The binder, an antibody Fv, covered a surface of the actinomycete thiamine biosynthesis protein ThiS made up of an N-terminal strand, the end of a helix with its following loop, and neighbouring valine-bearing strands.

Target sequence: MNVTVNGKDVELDGNATVATLLDTLGFPDKGVAVALDWAVLPRSEWDRELPDGAKVEVVTAVQGG

Starting design: VH: QVQLVQSGAEVKKPGASVKVSCKAFGYTFTDNLMHWVRQAPGQGLEWVGWINPGSGHTRYAQKFQGRVTMTRDTSISTAYMELSRLRSDDTAVYYCARPANIFEWYLDSWGQGTMVTVSS VL: DIQMTQSPSSVSASVGDRVTIACQASQYIGNDLNWYQQRPGKAPQLLIYAASNLHSGVPSRFSGSGSGTDFTLTINSLQPEDFATYYCQQDKYMPFTFGGGTKLEIK

Computed backbone of the complex, before any changes:
């Protein structure tokens, strides 16, 4: 499946979640915020399967203060 | 600061395999992707793939699928690229390279390169 | 795969000259375009990322412009150390692809 991460197109496994996306790309799982398709995705939702073509934004808490 | 030190030149015959190493210094090895890029003599640059040293996940350019394997040993901060069933057109300098940070793909630190020569 | 076309393939110039190098992507890449300099016998070095951002330590005589599919690297007032090969590279879509290079030579 293909998703967009911070404006970059990325190929993931077909059952990818936000959690597996962060692990695959080397993002930390602490101190980050995630938006899916323009809406903040709470950590409790990080285990849901991503739709093909999902638009994901990852922002570090260090960057946000 | 950040330094990537690669293994020495290799001479191989067609059909053999080669494994190039890249030892990382000056940063936490598992906190960033490691890319591999090659350059045939007198030619341009070609992206081979990357490995996430923390998880071991990899992505390869389709051209290298089935012939390349990227691995790492986190205990010695070293990434590896192995290319099998070598052909003469695999003759190139192989570079490891690191992106500036985990949010970007542009490559700001490069190893010195490893020349791999494939000849009969 | 995205094809990256650089022009010219080589250029001959003198110290103090202004040189412009073009890079064209085969499809839209936004500003996800990087420029690298490679001196003979050396590894490439990042010059510009995201089309127009100078990498730390890169002299201000280097500049990048463009978006979408058409990009330009400009070198003002060439110095002896600028005689090298220059590569553009897109990083929007895997596999990341490089242009064929532009060799900048002493006239």
């Amino acid at each position: 499946m293909n998703v967009t991460v911070n404006g970059k197109d990325v190929e993931l496994d077909g059952n990818a979640t936000v959690a597996t996306l962060l692990d695959t790309l080397g993002f930390p799982d602490k101190g980050v915020a995630v938006a899916l398709d323009w809406a903040v995705l709470p950590r409790s939702e990080w285990d849901r399967e991503l739709p093909d073509g999902a638009k994901v934004e990852v922002v570090t808490a260090v960057q946000g203060g | 600061q950040v330094q990537l030190v690669q293994s020495g030149a290799e001479v191989k015959k067609p059909g053999a395999s080669v494994k190039v190493s890249c030892k990382a210094f000056g940063y936490t090895f598992t906190d960033n992707l490691m890319h591999w890029v090659r350059q045939a003599p007198g030619q341009g640059l070609e992206w081979v793939g990357w490995i996430n040293p923390g998880s071991g996940h990899t992505r390869y350019a389709q051209k290298f699928q089935g012939r390349v394997t990227m691995t790492r040993d986190t205990s010695i901060s070293t990434a590896y690229m192995e290319l099998s069933r070598l052909r003469s057109d695999d003759t190139a300098v192989y570079y490891c390279a690191r992106p500036a940070n985990i949010f970007e793909w542009y490559l700001d630190s490069w190893g010195q390169g490893t020349m791999v020569t494939v000849s009969s | 795969d995205i094809q990256m076309t650089q022009s010219p393939s080589s250029v001959s110039a003198s110290v103090g000259d202004r040189v412009t190098i073009a890079c064209q992507a085969s499809q839209y890449i936004g500003n996800d375009l990087n420029w690298y300099q490679q001196r003979p016998g050396k590894a490439p070095q990042l010059l510009i990322y995201a089309a127009s951002n100078l990498h730390s330590g890169v002299p201000s005589r280097f500049s990048g412009s463009g978006s979408g599919t058409d990009f330009t690297l400009t070198i003002n007032s060439l110095q002896p150390e600028d005689f090298a090969t220059y590569y553009c590279q897109q990083d929007k879509y895997m596999p990341f692809t490089f242009g064929g290079g532009t060799k900048l030579e002493i006239k």

Residues were numbered sequentially along each chain, and binder residues are marked VH or VL. All structures and effects on binding came from computational prediction, and none was measured.

## Variant 1: VL D32S/D91R

Given VL D32S/D91R, predicted binding dropped below that of the starting design, the initial lead. The mutations removed negative charges from CDR-L1 and CDR-L3 and added a positive one. Neither design was placed reliably on the target, so contacts could not explain the loss.

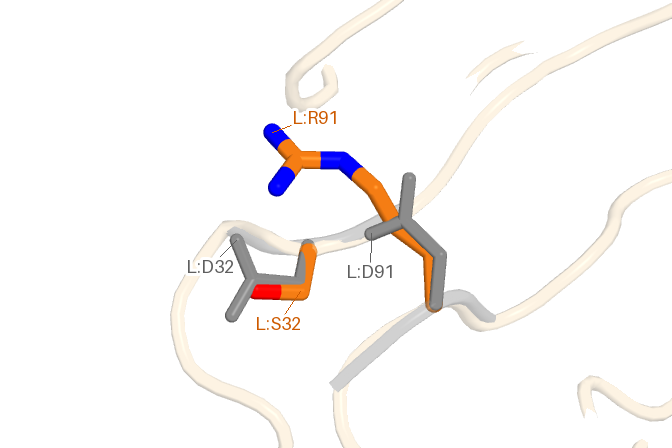
VL D32S/D91R, with the old binder overlaid on the new pose and no target residue near enough to draw; close-ups show old side chains in gray, new ones in orange and target residues in blue. Here and below, any dashes link polar atoms that lie close in one sampled model; the text goes by what most predictions agree on, which may be fewer bonds.

## Variant 2: VH N52S

With VH N52S applied, modelled binding was reduced. Serine kept this CDR-H2 position polar but shortened its reach. With both poses uncertain, no lost contact could be identified.

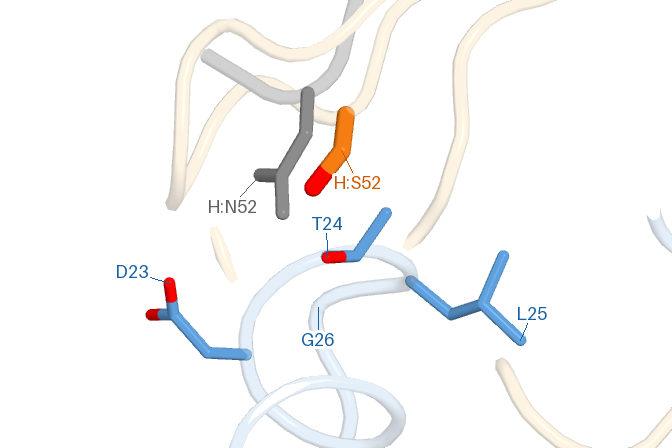
VH N52S with target D23, T24, L25 and G26.

## Variant 3: VH H57T/VL K92Y

VH H57T/VL K92Y was predicted to bind more loosely than the current lead. It shortened a CDR-H2 side chain and exchanged a CDR-L3 charge for an aromatic ring. The binding mode, and hence the cause, remained unresolved.

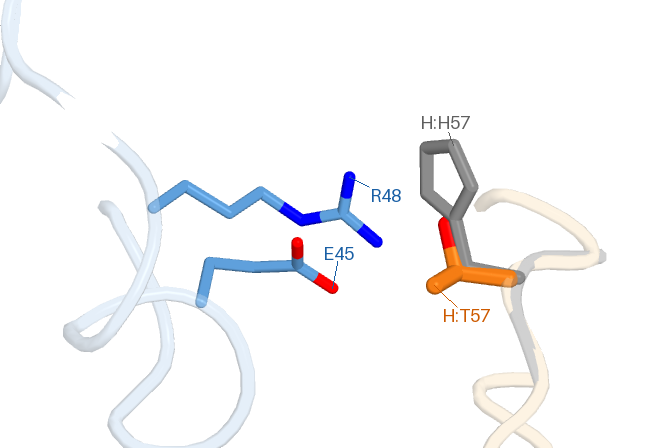
VH H57T with target E45 and R48, the old binder overlaid on the new pose.

## Variant 4: VH W105E/VL D91W

In terms of computed binding, VH W105E/VL D91W was a step backward. CDR-H3 traded a large aromatic for an acid, and CDR-L3 did the reverse. No dependable contacts were available to interpret either change.

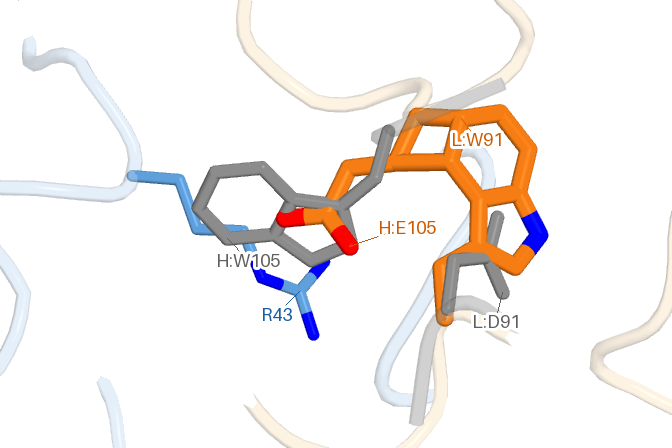
VH W105E/VL D91W with target R43, the old binder overlaid on the new pose.

## Variant 5: VH I102P/W105M

Given VH I102P/W105M, predicted binding rose, and this variant became the current lead. A defined pose emerged, with VH P102 in CDR-H3 resting against target P28, while VH M105 made no consistent contact. Proline may have stiffened the loop, or methionine relieved crowding, but their contributions were not separated.

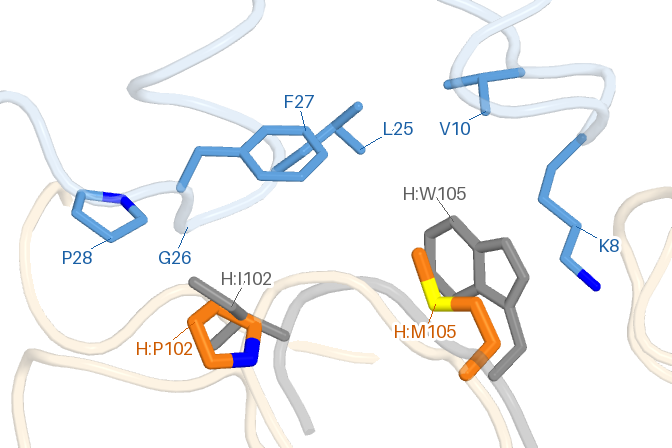
VH I102P/W105M with target K8, V10 and L25 to P28.

## Variant 6: VH N52F/R59L

With VH N52F/R59L applied, modelled binding was greatly reduced. In the lead's CDR-H2, VH N52 hydrogen-bonded to the backbone of target D23, while VH R59 bonded to the backbone of target E11 and formed a salt bridge with target D13. Neither hydrophobic side chain could supply such bonds, and the pose became uncertain.

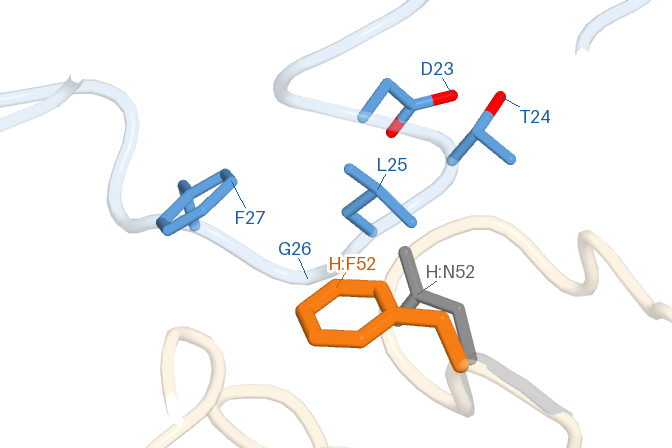
VH N52F overlaid on the earlier pose, with target D23 to F27.

## Variant 7: VH F103I

VH F103I was predicted to bind far more loosely than the current lead. VH F103 in CDR-H3 had nestled among target F27, P28, V32, V58 and V59. Isoleucine preserved hydrophobicity but gave no reliable pose, suggesting that this patch needed the reach and flat face of the ring.

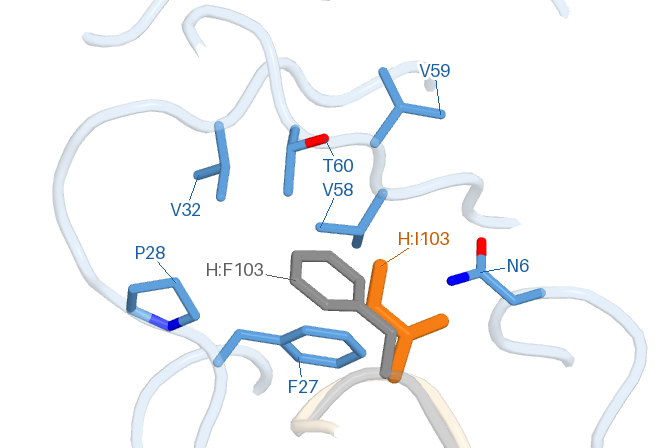
VH F103I with target N6, F27, P28, V32 and V58 to T60.

## Variant 8: VH D31A/VL D91E

For computed binding, VH D31A/VL D91E was a large step backward. VH D31 in CDR-H1 had only grazed target G26, whereas VL D91 held target K8 through a salt bridge and a backbone hydrogen bond. The longer glutamate may have misplaced the charge, although the paired mutations and unsettled pose left this unproven.

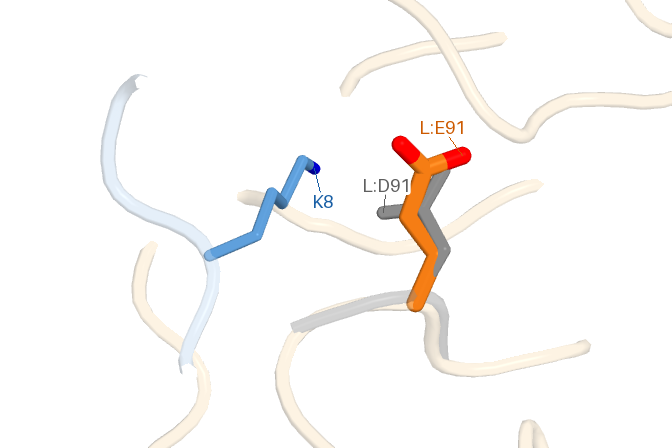
VL D91E overlaid on the earlier pose, with target K8.

## Variant 9: VH D31N/N52P

Given VH D31N/N52P, predicted binding dropped sharply, and the binder lost its defined placement. The first mutation altered only a marginal contact with target G26. The second seemed the likelier cause, since proline could not donate a hydrogen bond to the target D23 backbone and might have distorted CDR-H2.

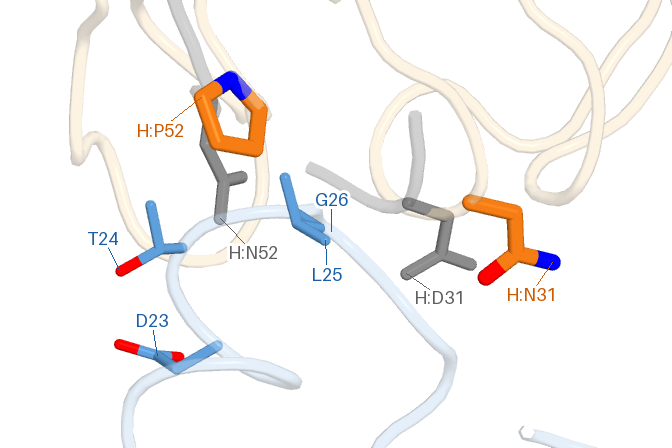
VH D31N/N52P with target D23 to G26.

## Variant 10: VH F103V

With VH F103V applied, expected binding was strongly reduced, and no clear pose remained. Valine, branched like isoleucine and smaller still, presumably left the hydrophobic patch around target F27 and V58 underfilled.

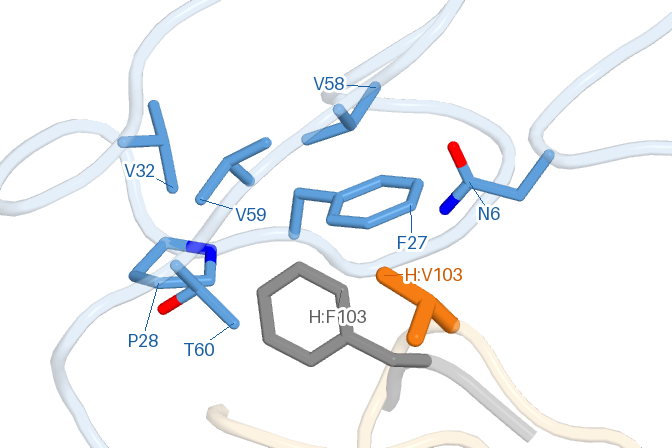
VH F103V with target N6, F27, P28, V32 and V58 to T60.

## Variant 11: VH P102F

VH P102F was modelled as a much looser binder than the current lead. The compact proline had lain against target P28, whereas phenylalanine left the pose uncertain, as in the isoleucine-bearing starting design. Small size or backbone constraint therefore appeared more important here than hydrophobic bulk.

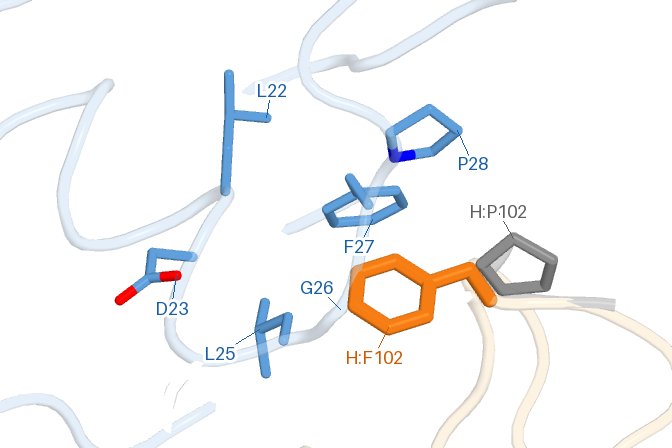
VH P102F overlaid on the earlier pose, with target L22, D23 and L25 to P28.

## Variant 12: VL Y93R

In terms of predicted binding, VL Y93R was an improvement, and it joined the current lead. Like tyrosine, the CDR-L3 arginine leaned against target D9. Its charge may have complemented that acid, although no salt bridge appeared. Elsewhere, VH H57 gained packing against target D23, and VH R59 lost its salt bridge with target D13.

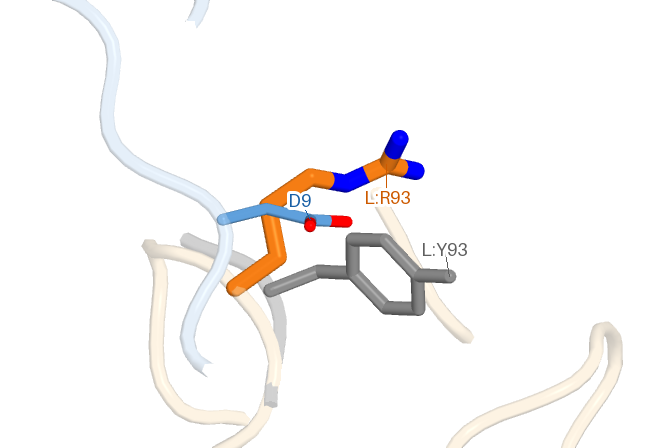
VL Y93R with target D9.

## Variant 13: VH R59Y/F103A

Given VH R59Y/F103A, computed binding dropped steeply, leaving no dependable pose. The variant removed both the arginine bonded to the target E11 backbone and the ring covering the hydrophobic patch. Judging from the earlier VH F103 mutations, alanine alone might have sufficed for the loss.

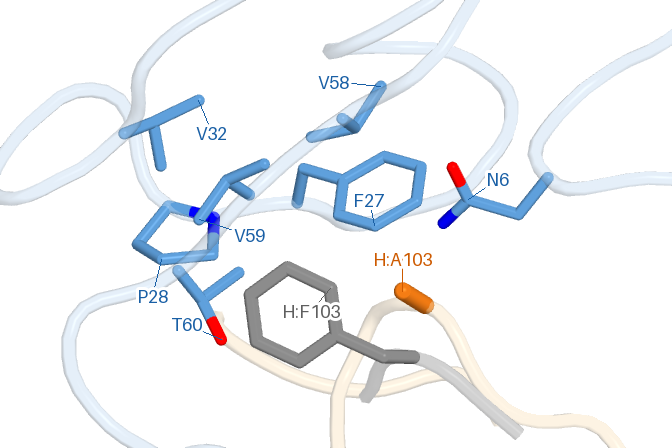
VH F103A with target N6, F27, P28, V32 and V58 to T60.

## Variant 14: VH N52D/VL D32K

With VH N52D/VL D32K applied, predicted binding was greatly reduced. Aspartate lacked the donor that VH N52 had offered the target D23 backbone, and lysine replaced an acid that had packed and paired with target K8. Both mutations would have brought like charges together, plausibly explaining why the pose was lost.

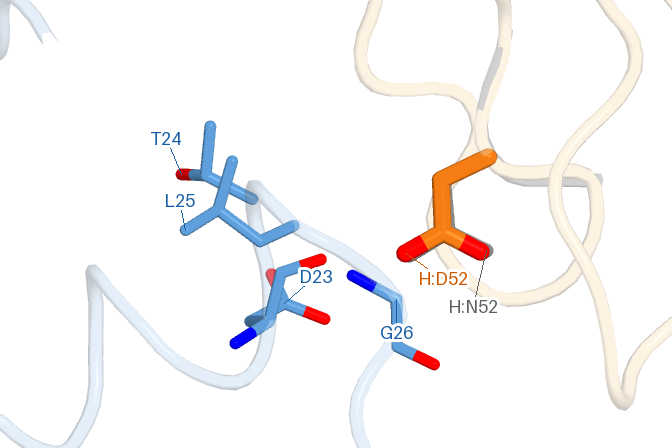
VH N52D overlaid on the earlier pose, with target D23 to G26.

## Variant 15: VH G54K/VL M94I

VH G54K/VL M94I was predicted to bind far more tightly and became the current lead. Where glycine in CDR-H2 had no lasting contact, VH K54 formed a salt bridge with target D29. In CDR-L3, VL I94 gave up methionine's faint touch on target D9.

Elsewhere, VH W50 gained a hydrogen bond to the target T24 backbone, VH N52 added one to target D23, and VH M105 settled against target L25, while VH H57 stopped packing against target D23. The salt bridge was a plausible driver, but neither mutation was tested alone.

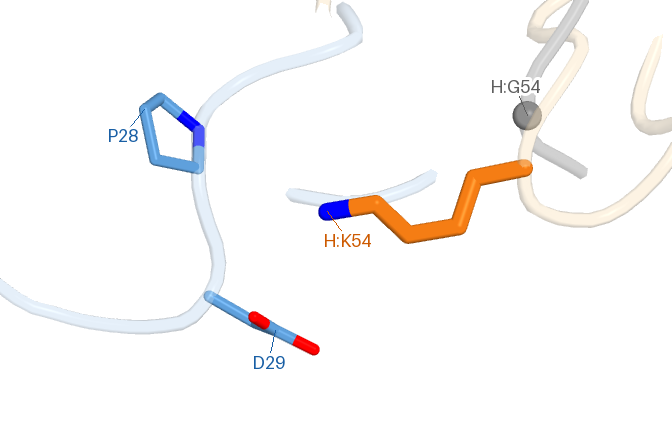
VH G54K with target P28 and D29.

## Variant 16: VH N52F/R59K

For modelled binding, VH N52F/R59K was a major step backward, with no trustworthy pose. Phenylalanine could not reproduce the hydrogen bonds of VH N52 to target D23. Lysine retained the charge of VH R59, but perhaps not the geometry to bond to the target E11 backbone while lying against target T24.

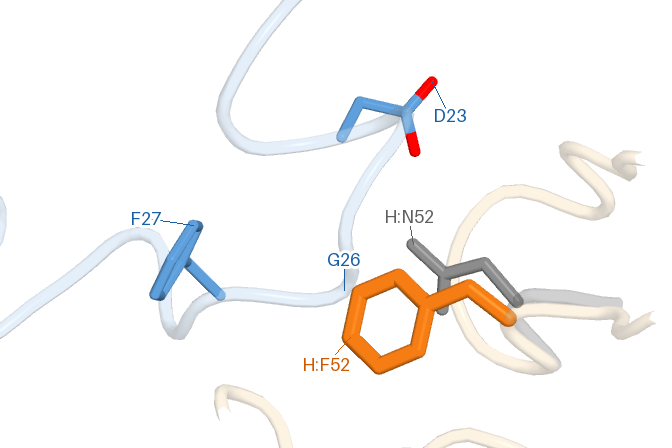
VH N52F overlaid on the earlier pose, with target D23, G26 and F27.

## Variant 17: VH H57Q/VL R93N

Given VH H57Q/VL R93N, expected binding dropped markedly, and the pose became ambiguous. VH H57 had both hydrogen-bonded to and packed against target T24, while VL R93 lay against target D9. Both replacements were polar, so the missing ring, the missing charge and reach, or both may have mattered.

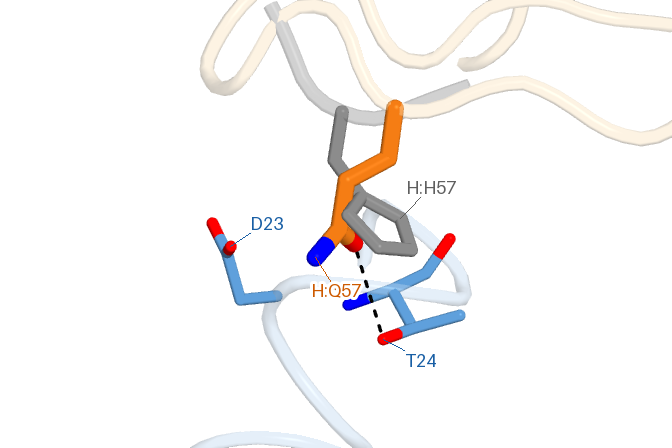
VH H57Q with target D23 and T24.

## Variant 18: VH R59K/P102D

With VH R59K/P102D applied, predicted binding was severely reduced, and no firm placement was found. Lysine again put the contacts with target E11 and T24 at risk. Aspartate removed the proline constraint and would have set a charge against nonpolar target P28. Either could have contributed.

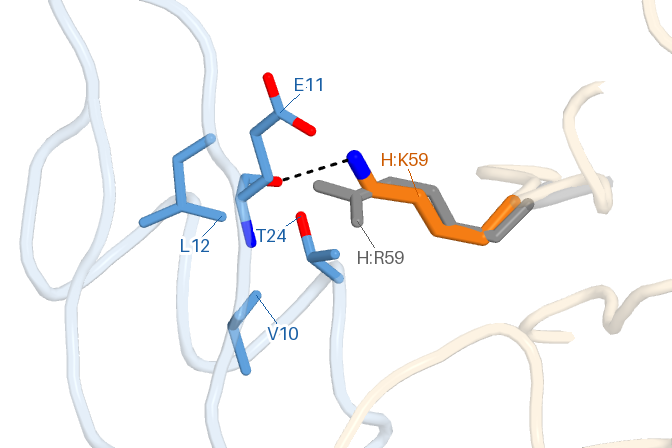
VH R59K with target V10, E11, L12 and T24.

## Final design and target preferences

Variant 15 was the best overall. It carried VH G54K/I102P/W105M and VL Y93R/M94I, and its predicted binding far exceeded that of the starting design, with a confidently modelled interface.

Final design: VH: QVQLVQSGAEVKKPGASVKVSCKAFGYTFTDNLMHWVRQAPGQGLEWVGWINPKSGHTRYAQKFQGRVTMTRDTSISTAYMELSRLRSDDTAVYYCARPANPFEMYLDSWGQGTMVTVSS VL: DIQMTQSPSSVSASVGDRVTIACQASQYIGNDLNWYQQRPGKAPQLLIYAASNLHSGVPSRFSGSGSGTDFTLTINSLQPEDFATYYCQQDKRIPFTFGGGTKLEIK

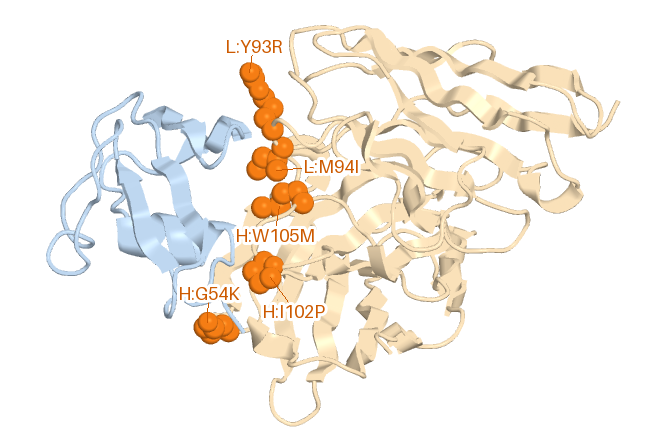
The final complex, with the target in pale blue, the binder in pale orange and side chains differing from the start as orange spheres.

The predictions favored a hydrophobic centre, with phenylalanine at VH 103 against target F27, P28, V32, V58 and V59, and proline at VH 102 against target P28. Single mutations supported both choices. VH L33, W50 and M105 extended the packing over target L25.

Around this centre, the favored design offered matched polar groups, although the evidence came mostly from contacts and paired mutations. VH N52 and S55 hydrogen-bonded to target D23, VH W50 and H57 to target T24, and VH R59 to the target E11 backbone. Basic VH K54 met target D29, acidic VL D32 and D91 held target K8, and basic VL K92 and R93 lay against target D9.

The predictions argued against smaller aliphatic residues at VH 103, bulk or charge at VH 102, loss of the amide at VH 52, and like charges facing target K8 or D23. Even charge-preserving exchanges at VL 91 and VH 59 appeared only in disfavored variants, suggesting that this surface called for matching side-chain shape as well as charge.